# Designing a helical minibinder against a leucine-rich repeat protein

The target is a protein from the bacterial family Gemmataceae with two leucine-rich repeats. The sequence used here may be one domain of a larger chain.

Target sequence: MGWLRVTEDRFIQFVEEREAKAGDLPRFRFRIWPEDGAREKLPDPRMPFGLDLSGTAITDADLKKWTDVGLKELTQLQNLRWLDLSNTQVTAAGVQELQKAWPRCQIIR

Its binding site is built largely from loops, with contributions from helices and strands, and mixes hydrophobic side chains with charged ones. The binder has 67 residues in three helices.

Starting binder: SPEEEIKKLIEEIKEMKKKVKSPENKAALIFLILLGELAIKYMPDEDKKVLINYIKNIMKMVKEDEQ

Backbone model:
């Protein structure tokens, strides 16, 4: 599991676990799941967290399934504050639709 | 099979979501559904097994919190 620090400069900084501090954001790394000895430290989604989907083959159609489940329900997932979709097949249009559901989430493309 | 187990868990989570009162618990269940759907499509079976344990742990925490 990785950690994120939101700096005063509005930049997101990746932080190693040994340097993580209170207020740093735990990150789910979908492709690097999870290291030995870290399983009990998986993030609680009832608290603010980040999701790293970078480098997956995820598409706009996959995201559309999320919004088709129910846009009202999807907006209840307000603890997702950071989402990495870099090196995926998601387009700028796909990000724009997700941003409507999660206006306070920083989405990386 | 890990894929079939995740499918069963998703259906259980959908039923739980109808019953939970806490917005945070409902949001957590929604996240588990999304994560499970992605795992079925994109995650190797070895990693699915770890995910299954995580999903079950969060489901248990939600049930206890709702009591």
């Amino acid at each position: 599991m990785g950690w994120l620090r939101v700096t005063e400069d509005r930049f997101i900084q990746f932080v190693e676990e040994r340097e993580a501090k209170a207020g740093d954001l735990p990150r789910f790394r979908f492709r690097i799941w999870p290291e030995d000895g870290a399983r009990e430290k998986l993030p609680d989604p009832r608290m603010p967290f980040g999701l790293d989907l970078s480098g997956t083959a995820i598409t706009d159609a996959d995201l559309k399934k999320w919004t088709d489940v129910g846009l009202k329900e999807l907006t209840q997932l307000q603890n997702l504050r950071w989402l990495d979709l870099s090196n995926t097949q998601v387009t700028a249009a796909g990000v724009q639709e997700l941003q409507k559901a999660w206006p306070r989430c920083q989405i990386i493309r | 099979s890990p894929e079939e187990e995740i499918k069963k868990l998703i259906e259980e989570i959908k039923e739980m979501k109808k019953k939970v009162k806490s917005p945070e618990n409902k949001a957590a269940l929604i996240f588990l559904i999304l994560l499970g759907e992605l795992a079925i499509k994109y995650m190797p079976d070895e990693d699915k097994k770890v995910l299954i344990n995580y999903i079950k742990n969060i489901m248990k925490m939600v049930k206890e919190d709702e009591q």

Every structure and outcome below is a computational prediction, and none comes from an assay. Each mutant is made from the running best, initially the starting design, and compared with it.

## The aromatic contacts of helices 2 and 3

The binder with A39Y/Y54I is predicted to underperform the running best by a wide margin. Binder Y54 normally rests against target F28 and L42 and hydrogen-bonds to the backbone of target P43. Isoleucine has neither the ring nor the hydroxyl for that job. Binder A39 only grazes target F30, and a tyrosine there may be too bulky. The mutant has no reliable modelled placement, so both explanations are inferences.

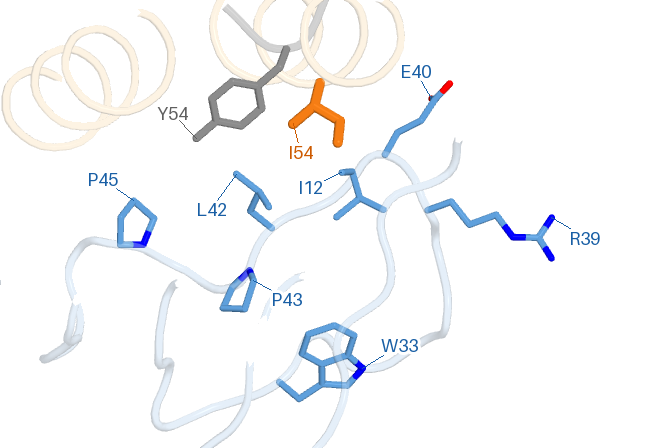
Y54I near target W33, L42 and P43, with the old side chain in gray, the new one in orange and target residues in blue. Throughout, dashed lines are the polar contacts of just the one model drawn; the text follows the consensus of the predictions, so the two can differ.

Summary for A28V/A39I/Y42R/I58T: a large predicted setback. Binder Y42 lies against target F30, A57 and I58, hydrogen-bonding to target D62 and the A57 backbone. Arginine replaces all this with a salt bridge to D62, while binder K41 loses its own bridge there and ends up near the like-charged target K65. Binder V28 keeps alanine's contacts, but I39 and T58 make no lasting ones. The whole binder shifts, pulling its V50 and L51 off target W33.

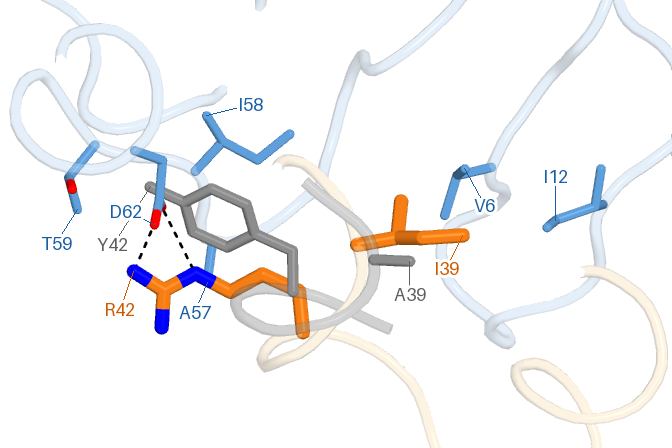
Y42R and A39I with target A57, I58, T59 and D62, the earlier binder superposed on the new pose.

The model suggests that A27R/I30M/M43L/I58L leaves affinity for the target lower than before. Binder A27 sits against target L77, whereas arginine merely brushes that loop. Binder M30 trades target E73 and Q76 for V69 and L74. Binder L43 adds target W33, and L58 retains target P45. Packing also loosens at the unchanged binder residues A28, L38 and Y42, which may outweigh the new contacts.

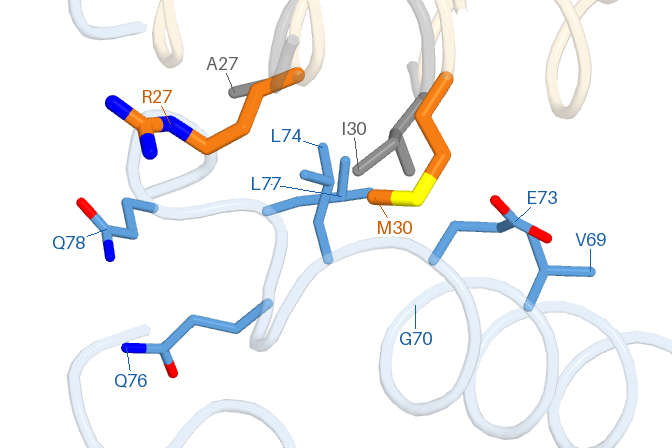
I30M and A27R beside target V69, E73, L74, Q76 and L77.

The affinity conferred by K17H/F31R is expected to trail that of the running best by a long way. Binder F31 occupies a hydrophobic patch formed by target F28, P45, F49 and L77, where burying an arginine would be costly. Histidine, shorter than lysine and mostly neutral, is also a poor substitute in binder K17's salt bridge with target E73. No dependable bound structure emerges, and either mutation could be responsible.

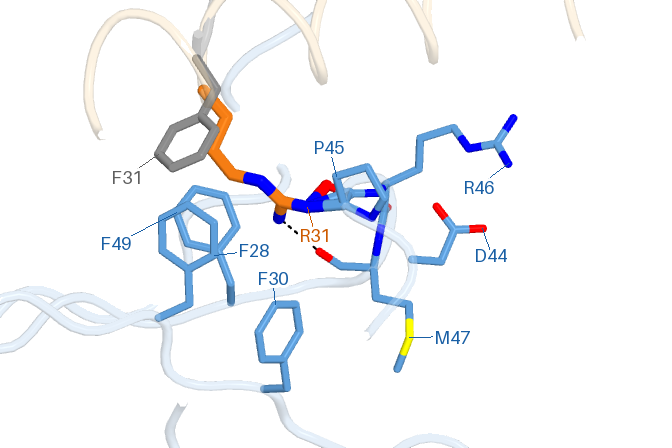
F31R among target F28, F30, P45 and F49.

The binder with E24W/I30H/L34H/Y54I is predicted to fall far below the running best. Binder L34 normally meets target W66 and L74, and binder I30 lies along target E73 and Q76, so the histidines bring polar rings into a packed surface. Tryptophan adds bulk where binder E24 touches target R46. As with the earlier Y54I mutant, the model cannot place the binder with confidence, which points toward a need for that tyrosine without isolating it.

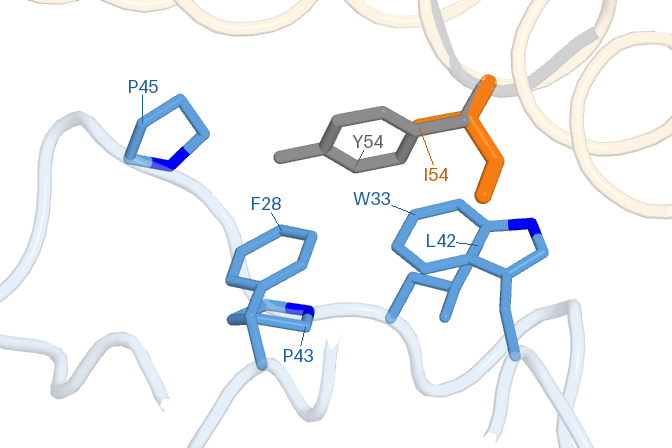
Y54I with target F28, W33, L42 and P43, the mutant superposed on the earlier design's pose.

## Helix 2 and the edges of the site

Summary for A27S/V50T: a predicted improvement. Binder S27 keeps alanine's contact with target L77 and adds hydrogen bonds to the backbone of target Q76, Q78 and N79. A small hydroxyl plausibly suits this loop because it reaches the backbone without crowding it. Binder T50 stays on target W33, as valine did. Elsewhere, binder K26 gains target Q76 and binder L34 gains target W102, although binder N25 loses its hydrogen bond to target R46 and binder F31 its packing against target L77. Both mutations enter the running best.

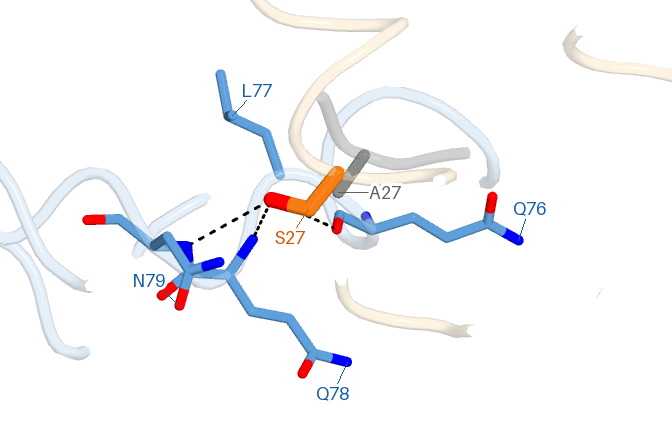
A27S beside target Q76, L77, Q78 and N79.

The model suggests that L34G/A39I lowers affinity. Binder L34 spans target W66, L74 and W102, while glycine scarcely reaches W66 and tends to destabilize helices. Binder I39 now packs against target F30, and binder F31 picks up target W66, but these gains apparently do not make up for the missing leucine.

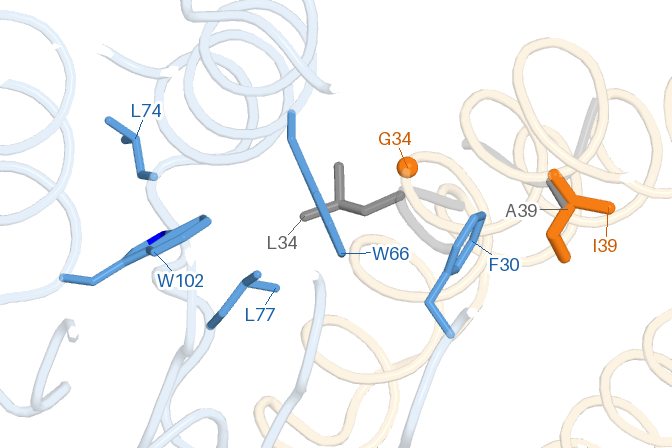
L34G and A39I with target F30, W66, L74 and W102.

The affinity conferred by I6V/N25A/E37Q/M61K is predicted to exceed that of the running best. The mutated positions explain little: binder V6 has no lasting contact, A25 and K61 only skim target R46, and binder Q37 skims target W66. The gain may be indirect, since binder F31 recovers target L77, binder T50 reaches target D36 and binder V62 meets target R46, even as binder K26 slips off target Q76. All four mutations are carried forward.

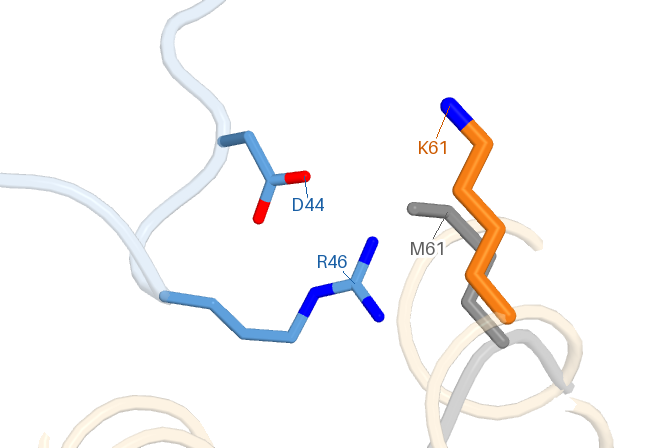
M61K near target D44 and R46.

The binder with K26R/G36S/N53S/N57Y is predicted to outbind the running best. Binder R26 settles against target Q76, which lysine was only grazing. Binder Y57 packs against target R39, where asparagine had no stable contact, and aromatic rings are good partners for arginine's flat tip. Binder S53 gives up a hydrogen bond to target D36, and binder S36, like the glycine before it, has no steady partner. The new packing is a likely source of the gain, though no mutation is tested alone. This mutant becomes the running best.

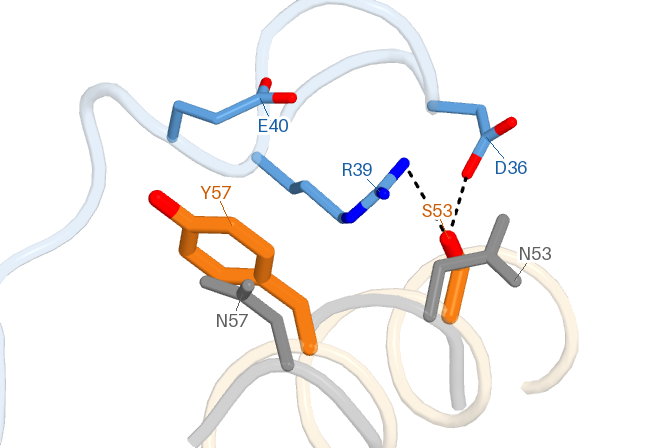
N53S and N57Y near target D36, R39 and E40.

## Around the target's P45 and W33 loops

Summary for A28V/L32Q: a large setback in predicted binding. Binder V28 still meets target P45 and R46, and binder Q32 brushes target P45 as leucine did, so the direct contacts hardly account for it. Nearby, binder S27 swaps its backbone partner from target Q78 to Q76, binder I30 loses target Q76, and binder F31 loses target L51. Valine may nudge the helix out of place, or glutamine may disturb the binder's own packing.

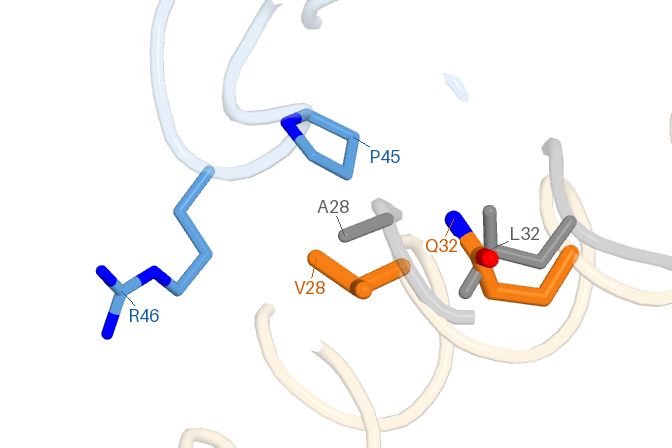
A28V and L32Q beside target P45 and R46.

The model suggests that A28W/I30K/M43I/L51Y leaves affinity far lower than before. Binder W28 reaches target F49 and L77, which binder F31 already uses, and the pose shifts, with F31 losing target F28. Binder K30 forms a salt bridge with target E73, but binder K17 loses its own. Binder I43 drops target W33, while binder Y51 adds target F30. New contacts here seem mostly to displace established ones.

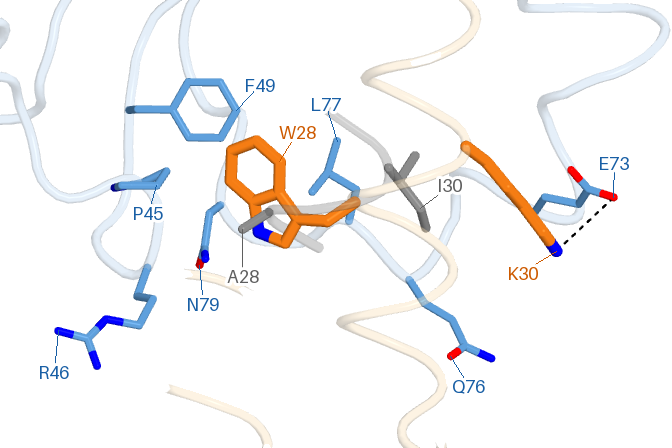
A28W and I30K with target P45, F49, E73 and L77.

The affinity conferred by E24K/T50V/Y57S/K61M is computed to trail that of the running best. Binder S57 is too short to keep tyrosine's packing on target R39, and binder V50 retains target W33 but loses E35. Binder K24 and M61 remain marginal contacts near target R46. The result fits a useful role for Y57 or T50 without separating them.

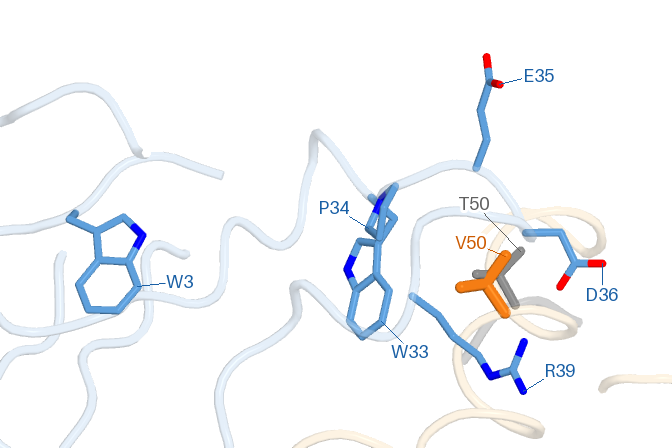
T50V beside target W33, P34, E35 and D36.

The binder with L32V/L35M/Y54E/I58V is predicted to bind far more weakly than the running best. Binder Y54 by now packs against target R39 as well as F28 and L42. Glutamate might pair with the arginine, but is ill suited to the hydrophobic residues. The other mutations reshape binder side chains facing target F30 and P45. Once again, a mutant lacking Y54 has no trustworthy bound arrangement.

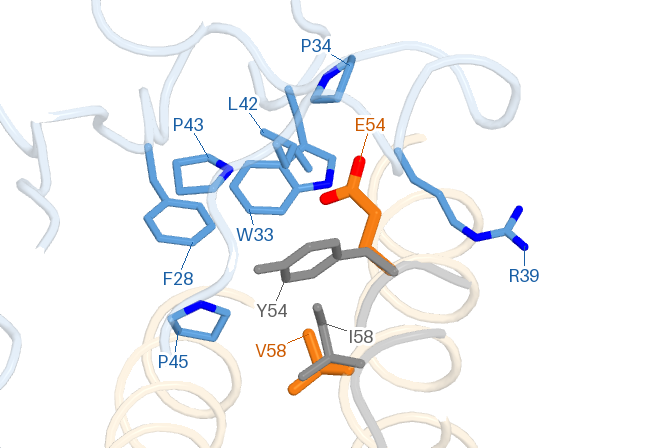
Y54E and I58V with target F28, R39, L42 and P45, the mutant superposed on the earlier design's pose.

## Along the hydrophobic face

Summary for S27K/L34A/Q37E/T50V: a large predicted setback. Binder K27 hydrogen-bonds to the target Q76 backbone but gives up serine's bonds to Q78 and N79. Binder A34 keeps target W66 and loses L74 and W102. Binder E37 gains a salt bridge with target K65, and binder V50 touches more of the target's W33 loop. These peripheral gains seem unable to offset the losses at binder positions 27 and 34.

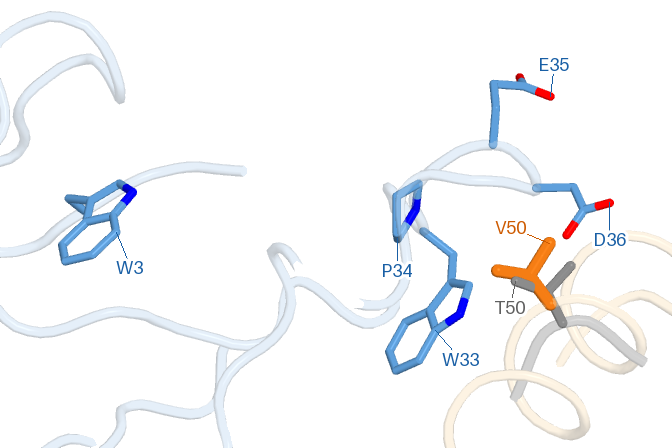
T50V with target W33, P34, E35 and D36.

The model suggests that L35A/Y42F sharply reduces affinity. Binder F42 still packs against target A57 and I58, but without the hydroxyl it loses the hydrogen bonds to target A57 and D62, and it also leaves target F30. Binder A35 still touches F30, with less surface than leucine. Binder I30, F31 and L38 lose packing too, suggesting that the effect spreads along the helix.

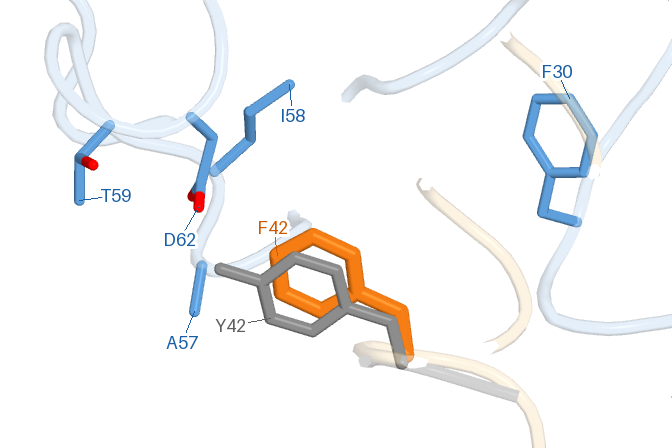
Y42F beside target F30, A57, I58 and D62.

The affinity conferred by E46H/I58F is expected to roughly equal that of the running best. Binder position 46 has no steady target contact with either side chain. Binder F58 keeps target P45 and adds R46, so a ring seems to fit here without clear benefit. Neither mutation is kept.

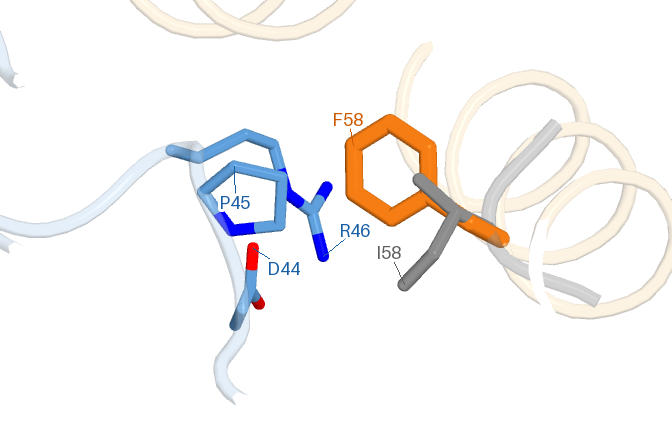
I58F near target D44, P45 and R46.

## The interface as a whole

The best design combines A27S/V50T, I6V/N25A/E37Q/M61K and K26R/G36S/N53S/N57Y. It is predicted to bind far better than the starting design, with a confidently modelled interface.

Final binder: SPEEEVKKLIEEIKEMKKKVKSPEARSALIFLILLSQLAIKYMPDEDKKTLISYIKYIMKKVKEDEQ

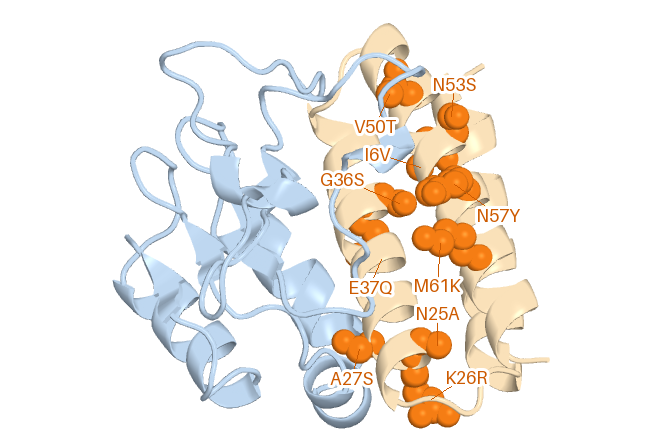
The final complex, with the target in pale blue, the binder in pale orange and side chains that differ from the start as orange spheres.

Because mutations always come in groups, advice on any single position is an inference. The predictions favor a hydrophobic stripe along binder helix 2: I30 against target E73, Q76 and L77, F31 on the target's F28 and F49 patch, L34 across target W66, L74 and W102, and L35 and L38 on target F30. They favor tyrosines at binder positions 42 and 54, where the ring packs and the hydroxyl can hydrogen-bond, to target A57 and D62 and to target P43 respectively.

Small side chains look best at binder positions 27 and 28: serine for the backbone of target Q78 and N79, and alanine against target P45 and R46. At the rim, the favored design places R26 on target Q76, T50 on target W33 and Y57 on target R39. It also keeps salt bridges from binder K17, K41 and D65 to target E73, D62 and R46, respectively.

The predictions argue against enlarging binder position 28, placing long charged side chains at 27, shrinking L34, replacing Y42 or Y54, and putting polar or charged residues into the hydrophobic stripe. A new salt bridge is not expected to repay the loss of established packing.